Designing a minibinder against a PASTA domain-containing protein

The target is a PASTA domain-containing protein from Acidimicrobiales, possibly a single domain of it. Its site combines a helical face, parts of strands and the surrounding loops, mixing hydrophobic side chains with acidic ones.

Target sequence: MEGLREADAVAALTDIDLEVNVRAESLPAFSPNDGRVISQSPTPDSEVDLGTRVTIVIGRAEDPNG

Starting binder, 80 residues: SSTDEFKEIIKSFKAFAKNPKAISSVEALEDAISILEGILSSPAAKNYSDVEKFVLRAMITWLKKQLAKVKAKEGEEKGQ

Here is the predicted structure of the unmutated complex.
């Protein structure tokens, strides 16, 4: 399953009162994960309370050489 | 799309969580937990991203904590 786009991930997390930190990580050009969540902390199968801070890492595809 | 379906789940959870009678009812809380756990254990889970599944699990955790609080109060009032 592809990761959510940044806006959708932030909305989902904040809608249930989780705090969100967003970080970015470079991906190769043409990555299908450009603009999408590529990892999170805590891990997806963690048990957390509402109000927990969640860090999501968004992929940013590099510019292709033209 | 799975994102649209997920937004409806969120909307329903928020309405439930704001309803004082629902969050004080063992039966309502158990039903809500069963629905969400069913989604995660079903083939429909393939339609959700890791973030969306994480959110569903966070909702379940919150509901289970509310349920435990309600059951503890029942135990105090009725004896063990």
């Amino acid at each position: 399953m592809e990761g959510l786009r940044e806006a959708d991930a932030v909305a989902a997390l904040t809608d249930i009162d989780l705090e969100v930190n967003v970080r970015a990580e470079s991906l190769p050009a043409f990555s299908p994960n450009d603009g999408r969540v590529i990892s999170q902390s805590p891990t997806p199968d963690s048990e957390v309370d509402l109000g927990t801070r969640v860090t999501i890492v968004i992929g940013r595809a590099e510019d292709p050489n033209g | 799309s799975s994102t649209d379906e997920f937004k409806e789940i969120i909307k329903s959870f928020k309405a439930f969580a704001k309803n004082p009678k629902a969050i004080s009812s063992v039966e309502a809380l158990e039903d809500a937990i069963s629905i969400l756990e069913g989604i995660l254990s079903s083939p429909a889970a393939k339609n959700y991203s890791d973030v969306e599944k994480f959110v569903l699990r966070a909702m379940i955790t919150w509901l289970k904590k509310q349920l435990a609080k309600v059951k503890a109060k029942e135990g105090e009032e009725k004896g063990q």

The binder's helix 1 lies along the target's Ala12, Asp15 and Ile16, while its helix 5 reaches from the target's Leu4 and Leu13 across to Pro44 and Leu50. Nothing here is measured in a laboratory: every structure and every outcome is computed. Each round makes swaps in the reference, the best design so far.

1. Problem: What is the predicted binding outcome of F13R? Solution: A reduction. The binder's Phe13, in helix 1, rests against the target's Ile16, and with arginine the complex cannot be modelled reliably. A charged side chain is probably a poor partner for that hydrophobic surface.

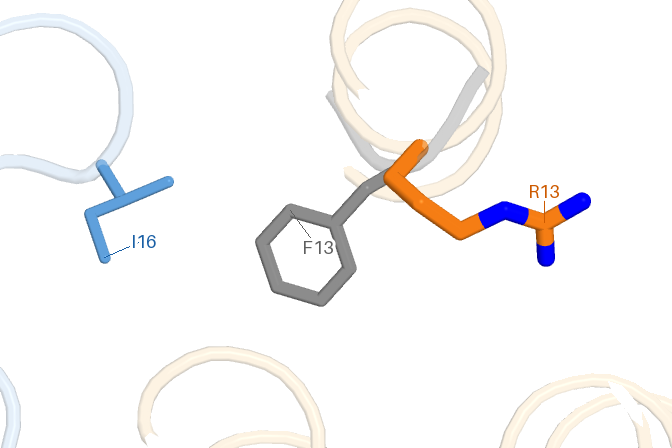
F13R beside the target's Ile16, with the old side chain gray, the new one orange and target residues blue. The close-ups each come from a single predicted structure, whose polar contacts are dashed; some don't hold up in repeat predictions, and the text doesn't count them.

2. Problem: How would you characterise the impact of F13Y+A58G on the bound state? Solution: It is predicted to be destabilised, and the pose becomes uncertain. Tyrosine adds a hydroxyl to the ring that meets the target's Ile16. Glycine removes a methyl that grazes the target's Ile16, Leu18, Val48 and Leu50, and may loosen helix 5. Either swap could be responsible.

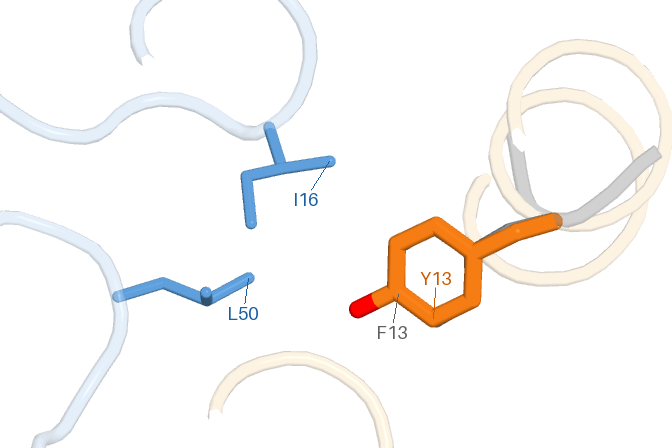
F13Y, laid onto the reference's pose, with the target's Ile16 and Leu50.

3. Problem: Relative to the reference, would F13L+Y48V be expected to raise or lower binding? Solution: Lower it greatly, most likely. No dependable pose emerges. Leucine stays hydrophobic but offers the target's Ile16 no flat ring. The binder's loop residue Tyr48 only brushes the target's Met1, though it might support the binder's own fold, so the blame cannot be assigned.

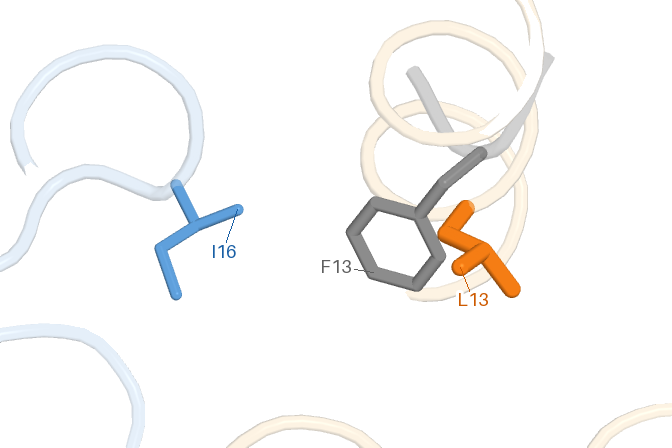
F13L with the target's Ile16.

4. Problem: What binding outcome is predicted for F54K+K65R? Solution: A large reduction, with no trustworthy placement of the binder. Its Phe54, in helix 5, sits among the target's Leu13, Leu18, Gln40, Pro42, Pro44, Val48 and Val54, while its Lys65 forms a salt bridge with the target's Asp49. Arginine preserves that charge, so lysine in the largely hydrophobic pocket is the likelier, though untested, cause.

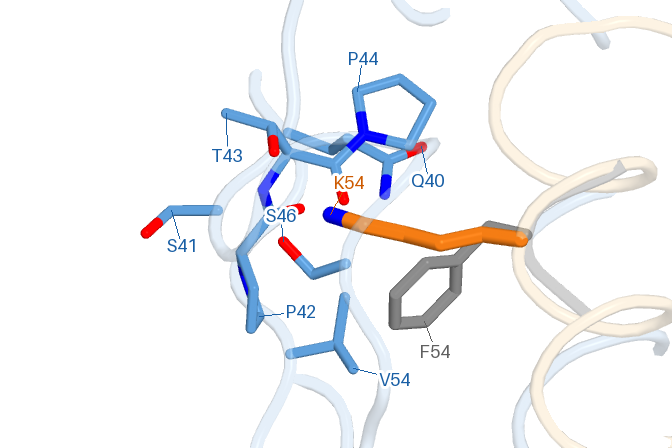
F54K, laid onto the reference's pose, with target residues including Gln40, Pro42, Pro44 and Val54.

5. Problem: How does E52I affect the modelled bound state? Solution: It is strongly destabilised. The binder's Glu52, in helix 5, leans on the target's Leu4, and isoleucine leaves the pose unresolved. The contacts do not explain this, since a hydrophobic neighbour would ordinarily suit leucine.

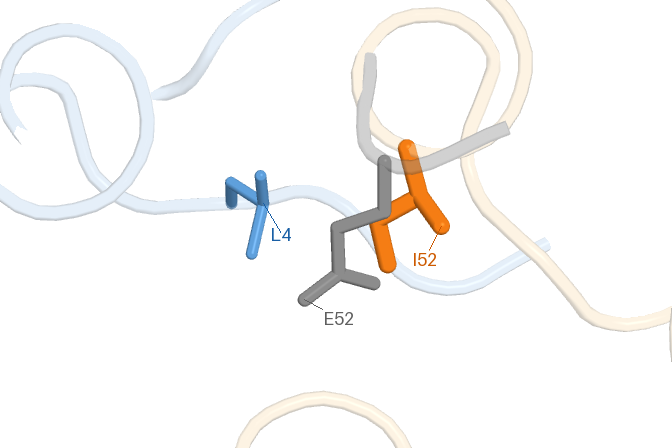
E52I with the target's Leu4.

6. Problem: Would K7R be expected to raise or lower binding? Solution: Neither; it would likely leave binding unchanged. The binder's Lys7 only skims the target's Asp8, whereas arginine forms a salt bridge with it. Competition from water may cancel the benefit. The starting design remains the reference.

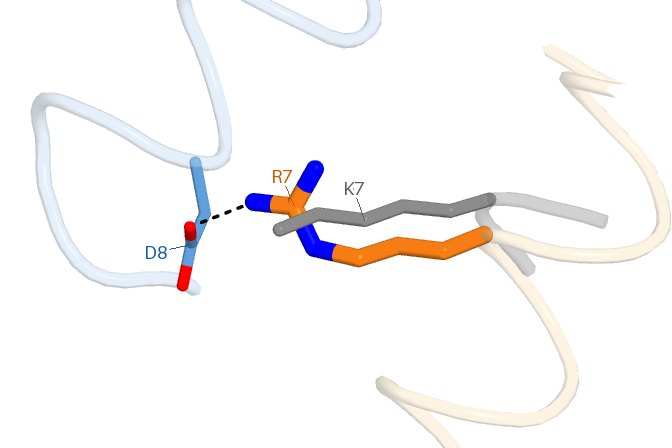
K7R with the target's Asp8.

7. Problem: What is the predicted binding outcome of A17R? Solution: A large improvement. The binder's Ala17, in helix 1, has no lasting contact with the target, but arginine reaches the target's Asp17 and forms a salt bridge. This plausibly anchors a previously unattached part of the helix. A17R enters the reference.

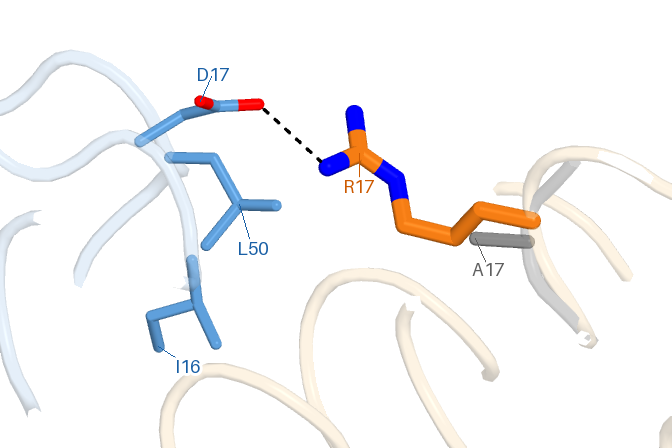
A17R with the target's Ile16, Asp17 and Leu50.

8. Problem: How would you characterise the impact of N47Y on the bound state? Solution: It is essentially unaltered in the prediction. Asparagine and tyrosine at this helix 4 position both just graze the target's Met1, so the ring apparently finds little to grip.

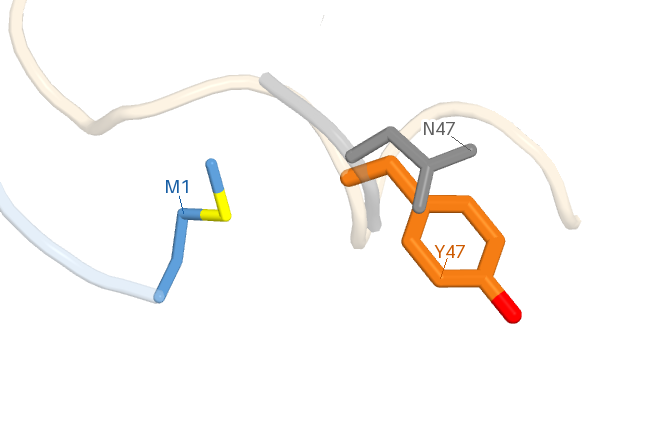
N47Y with the target's Met1.

9. Problem: Relative to the reference, should V55I raise or lower predicted binding? Solution: Lower it, most likely. Both side chains reach from helix 5 to the target's Ala12, Leu13 and Ile16, so the contacts offer no explanation. Perhaps the extra carbon crowds a snug fit.

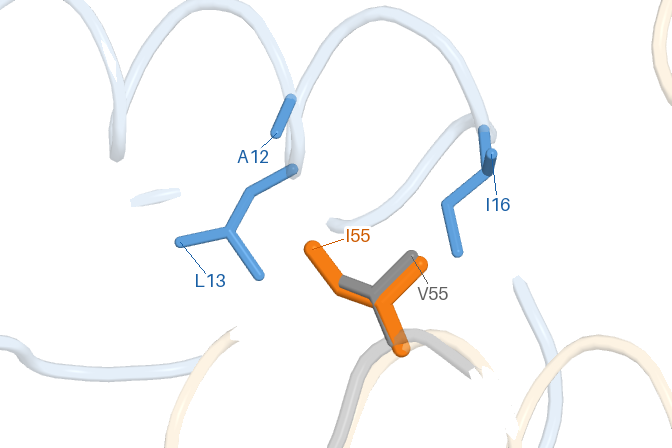
V55I with the target's Ala12, Leu13 and Ile16.

10. Problem: What binding outcome is expected from F54S+A58V? Solution: A large reduction. The binder's Ser54 hydrogen-bonds to the target's Gln40 but gives up the ring's hydrophobic contacts. Its Val58 presses more closely than alanine on the target's Ile16, Leu18, Val48 and Leu50, while its Met59 loses Ile16. An emptied pocket, crowding by valine, or both could be the cause.

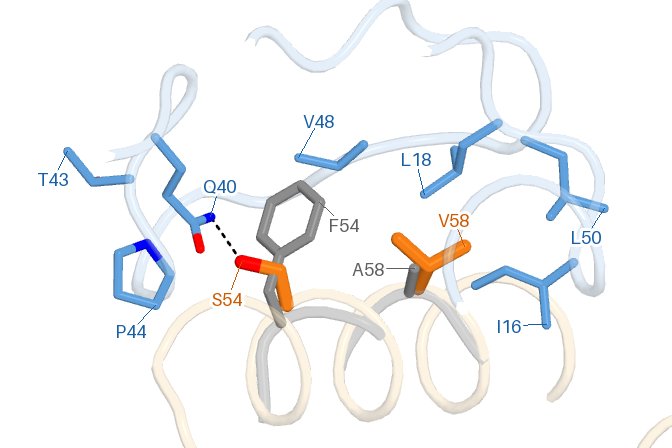
F54S+A58V with target residues including Ile16, Gln40, Pro44 and Val48.

11. Problem: What does V51L do to the modelled bound state? Solution: It leaves it about the same. At this helix 5 position, leucine keeps the target's Ala9 and Leu13 but drops Leu4 and Val37. The binder's Phe54 and Val55 lose the target's Leu13, and Val55 also loses Ala12, while the binder's Lys7 gains a salt bridge to the target's Asp8. These changes seem to balance, and the swap is set aside.

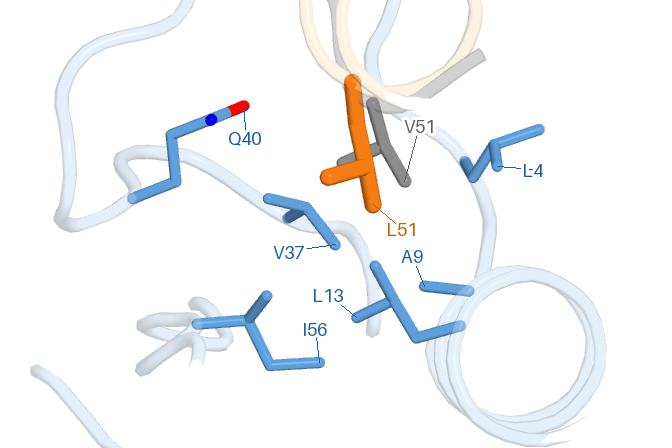
V51L with target residues including Leu4, Ala9, Leu13 and Val37.

12. Problem: Would S49F be expected to raise or lower binding? Solution: Probably neither. The binder's loop residue Ser49 lightly meets the target's Met1, Glu2 and Leu4. Phenylalanine settles against Gly3 and Leu4, but the binder's Glu52 loses Leu4, suggesting an even trade.

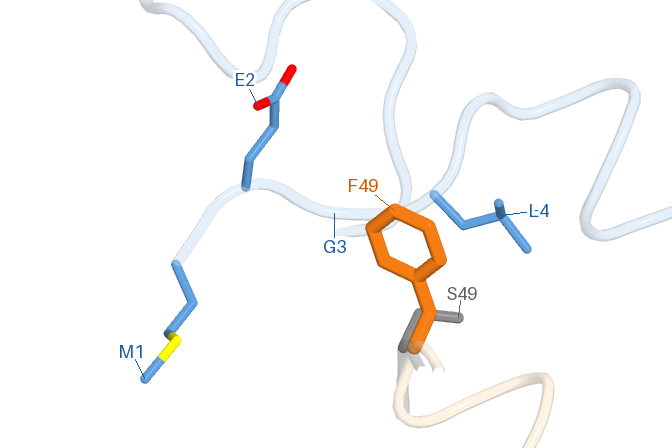
S49F with the target's Met1, Glu2, Gly3 and Leu4.

13. Problem: What is the predicted binding outcome of T3L+V51L? Solution: An improvement. In helix 1, the binder's Thr3 only brushes the target's Leu4 and Asp8, whereas leucine lies against Asp8. The binder's Leu51 meets the target's Ala9, Leu13 and now Ile56, with the same shifts elsewhere as in round 11. Since V51L alone makes little difference, the gain probably comes from T3L or from the pairing. Both swaps join the reference.

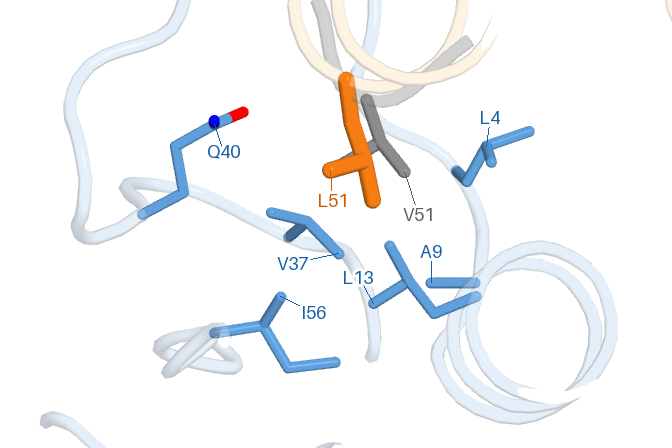
V51L with target residues including Ala9, Leu13 and Ile56.

14. Problem: How would you characterise the impact of F54L+A58V on the bound state? Solution: It is predicted to be greatly destabilised. The binder's Leu54 keeps the target's Pro44, Val48 and Val54 but loses Ser46, and its Val58 presses on Ile16, Leu18 and Val48. The binder's Leu51 gains the target's Val37 and Gln40, while its Phe13 loses Leu50. Leucine may underfill the pocket, but A58V, shared with round 10, is also suspect.

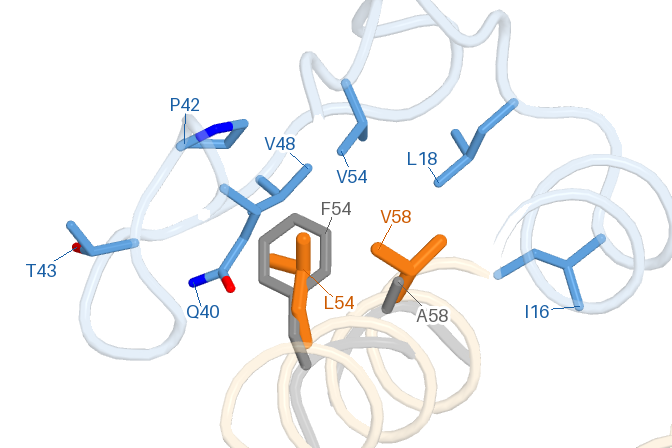
F54L+A58V with target residues including Ile16, Leu18, Val48 and Val54.

15. Problem: Relative to the reference, would R17Q+D50T be expected to raise or lower binding? Solution: Lower it sharply, most likely. Neutral glutamine forfeits the salt bridge to the target's Asp17 and hardly reaches the target's Leu50, which arginine lies against. The binder's Thr50 keeps aspartate's contact with the target's Pro44, though the binder's Phe54 loses Ser46. Round 7 points toward the missing arginine, but D50T may contribute.

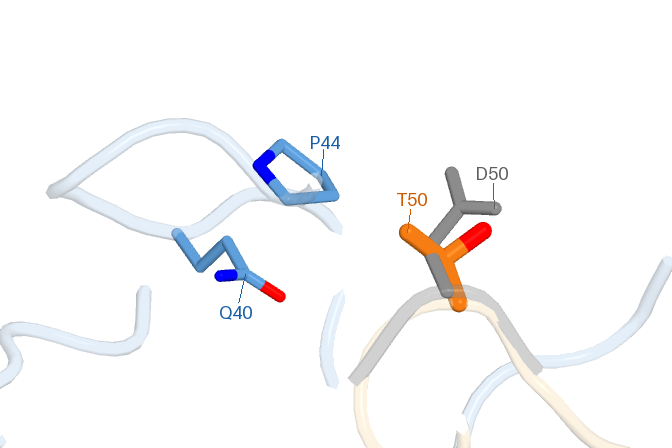
D50T with the target's Gln40 and Pro44.

16. Problem: What binding outcome is predicted for K46R+T61R? Solution: No meaningful shift. The binder's position 46, in helix 4, only skims the target's Met1 either way. In helix 5, Arg61 firms up threonine's faint contacts with the target's Glu47, Val48 and Asp49 and forms a salt bridge to Asp49. The binder's Lys65 already pairs with that acid, which may limit the benefit.

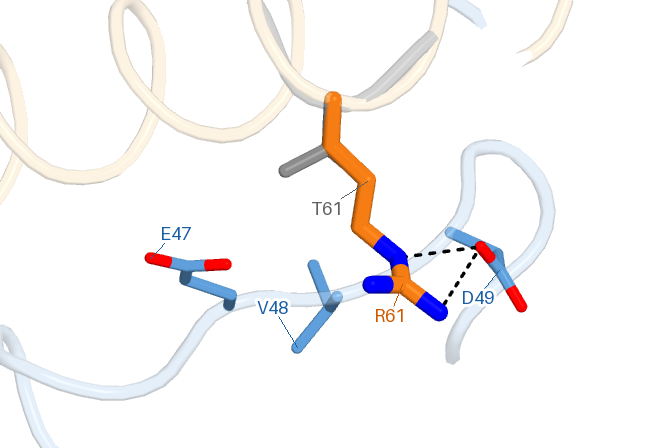
T61R with the target's Glu47, Val48 and Asp49.

17. Problem: How does L3E affect the modelled bound state? Solution: It is destabilised. The binder's Leu3 rests against the target's Asp8, whereas glutamate brings a negative charge close to that acid. Repulsion and the lost packing are plausible causes, and leucine stays.

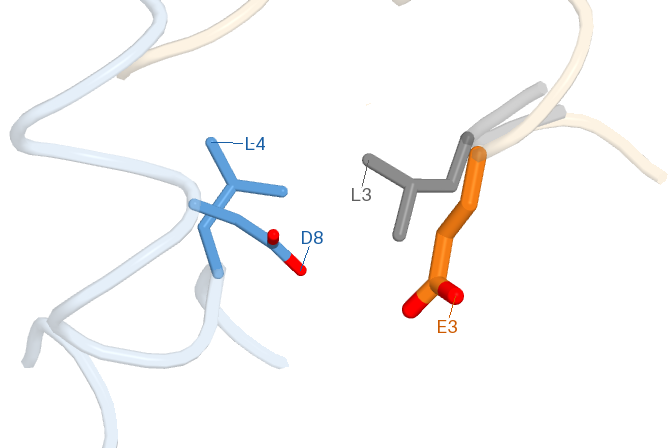
L3E with the target's Leu4 and Asp8.

The best design comes from round 13 and carries T3L+A17R+V51L. Its predicted binding is far better than the starting design's, and its interface is modelled with confidence.

Final binder: SSLDEFKEIIKSFKAFRKNPKAISSVEALEDAISILEGILSSPAAKNYSDLEKFVLRAMITWLKKQLAKVKAKEGEEKGQ

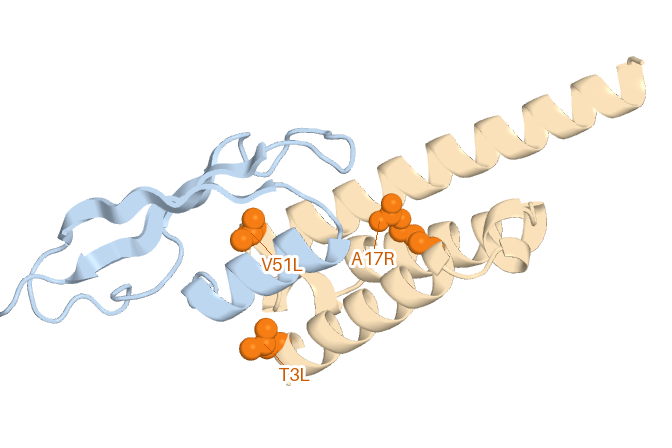
The final complex, with the target pale blue, the binder pale orange and side chains that differ from the start as orange spheres.

What does this target want? The predictions favor a hydrophobic centre bordered by positive charges. On the binder, they favor Phe13 against the target's Ile16 and Leu50, Val55 against Ile16, and Phe54 among Pro44, Val48 and Val54, although position 54 is never changed alone. Binder position 51 accepts valine or leucine against the target's Ala9 and Leu13. At the border, the clearest predicted gain comes from the binder's Arg17 pairing with the target's Asp17. The binder's Lys7, Lys14 and Lys65 meet the target's Asp8, Asp15 and Asp49, and leucine suits binder position 3.

The predictions argue against glutamate at binder position 3, arginine at 13 and isoleucine at 52 or 55, and less directly against replacing Phe54 or Ala58. Extra arginines facing the target's Asp8 or Asp49, and aromatic rings near its N-terminus, bring no clear predicted gain.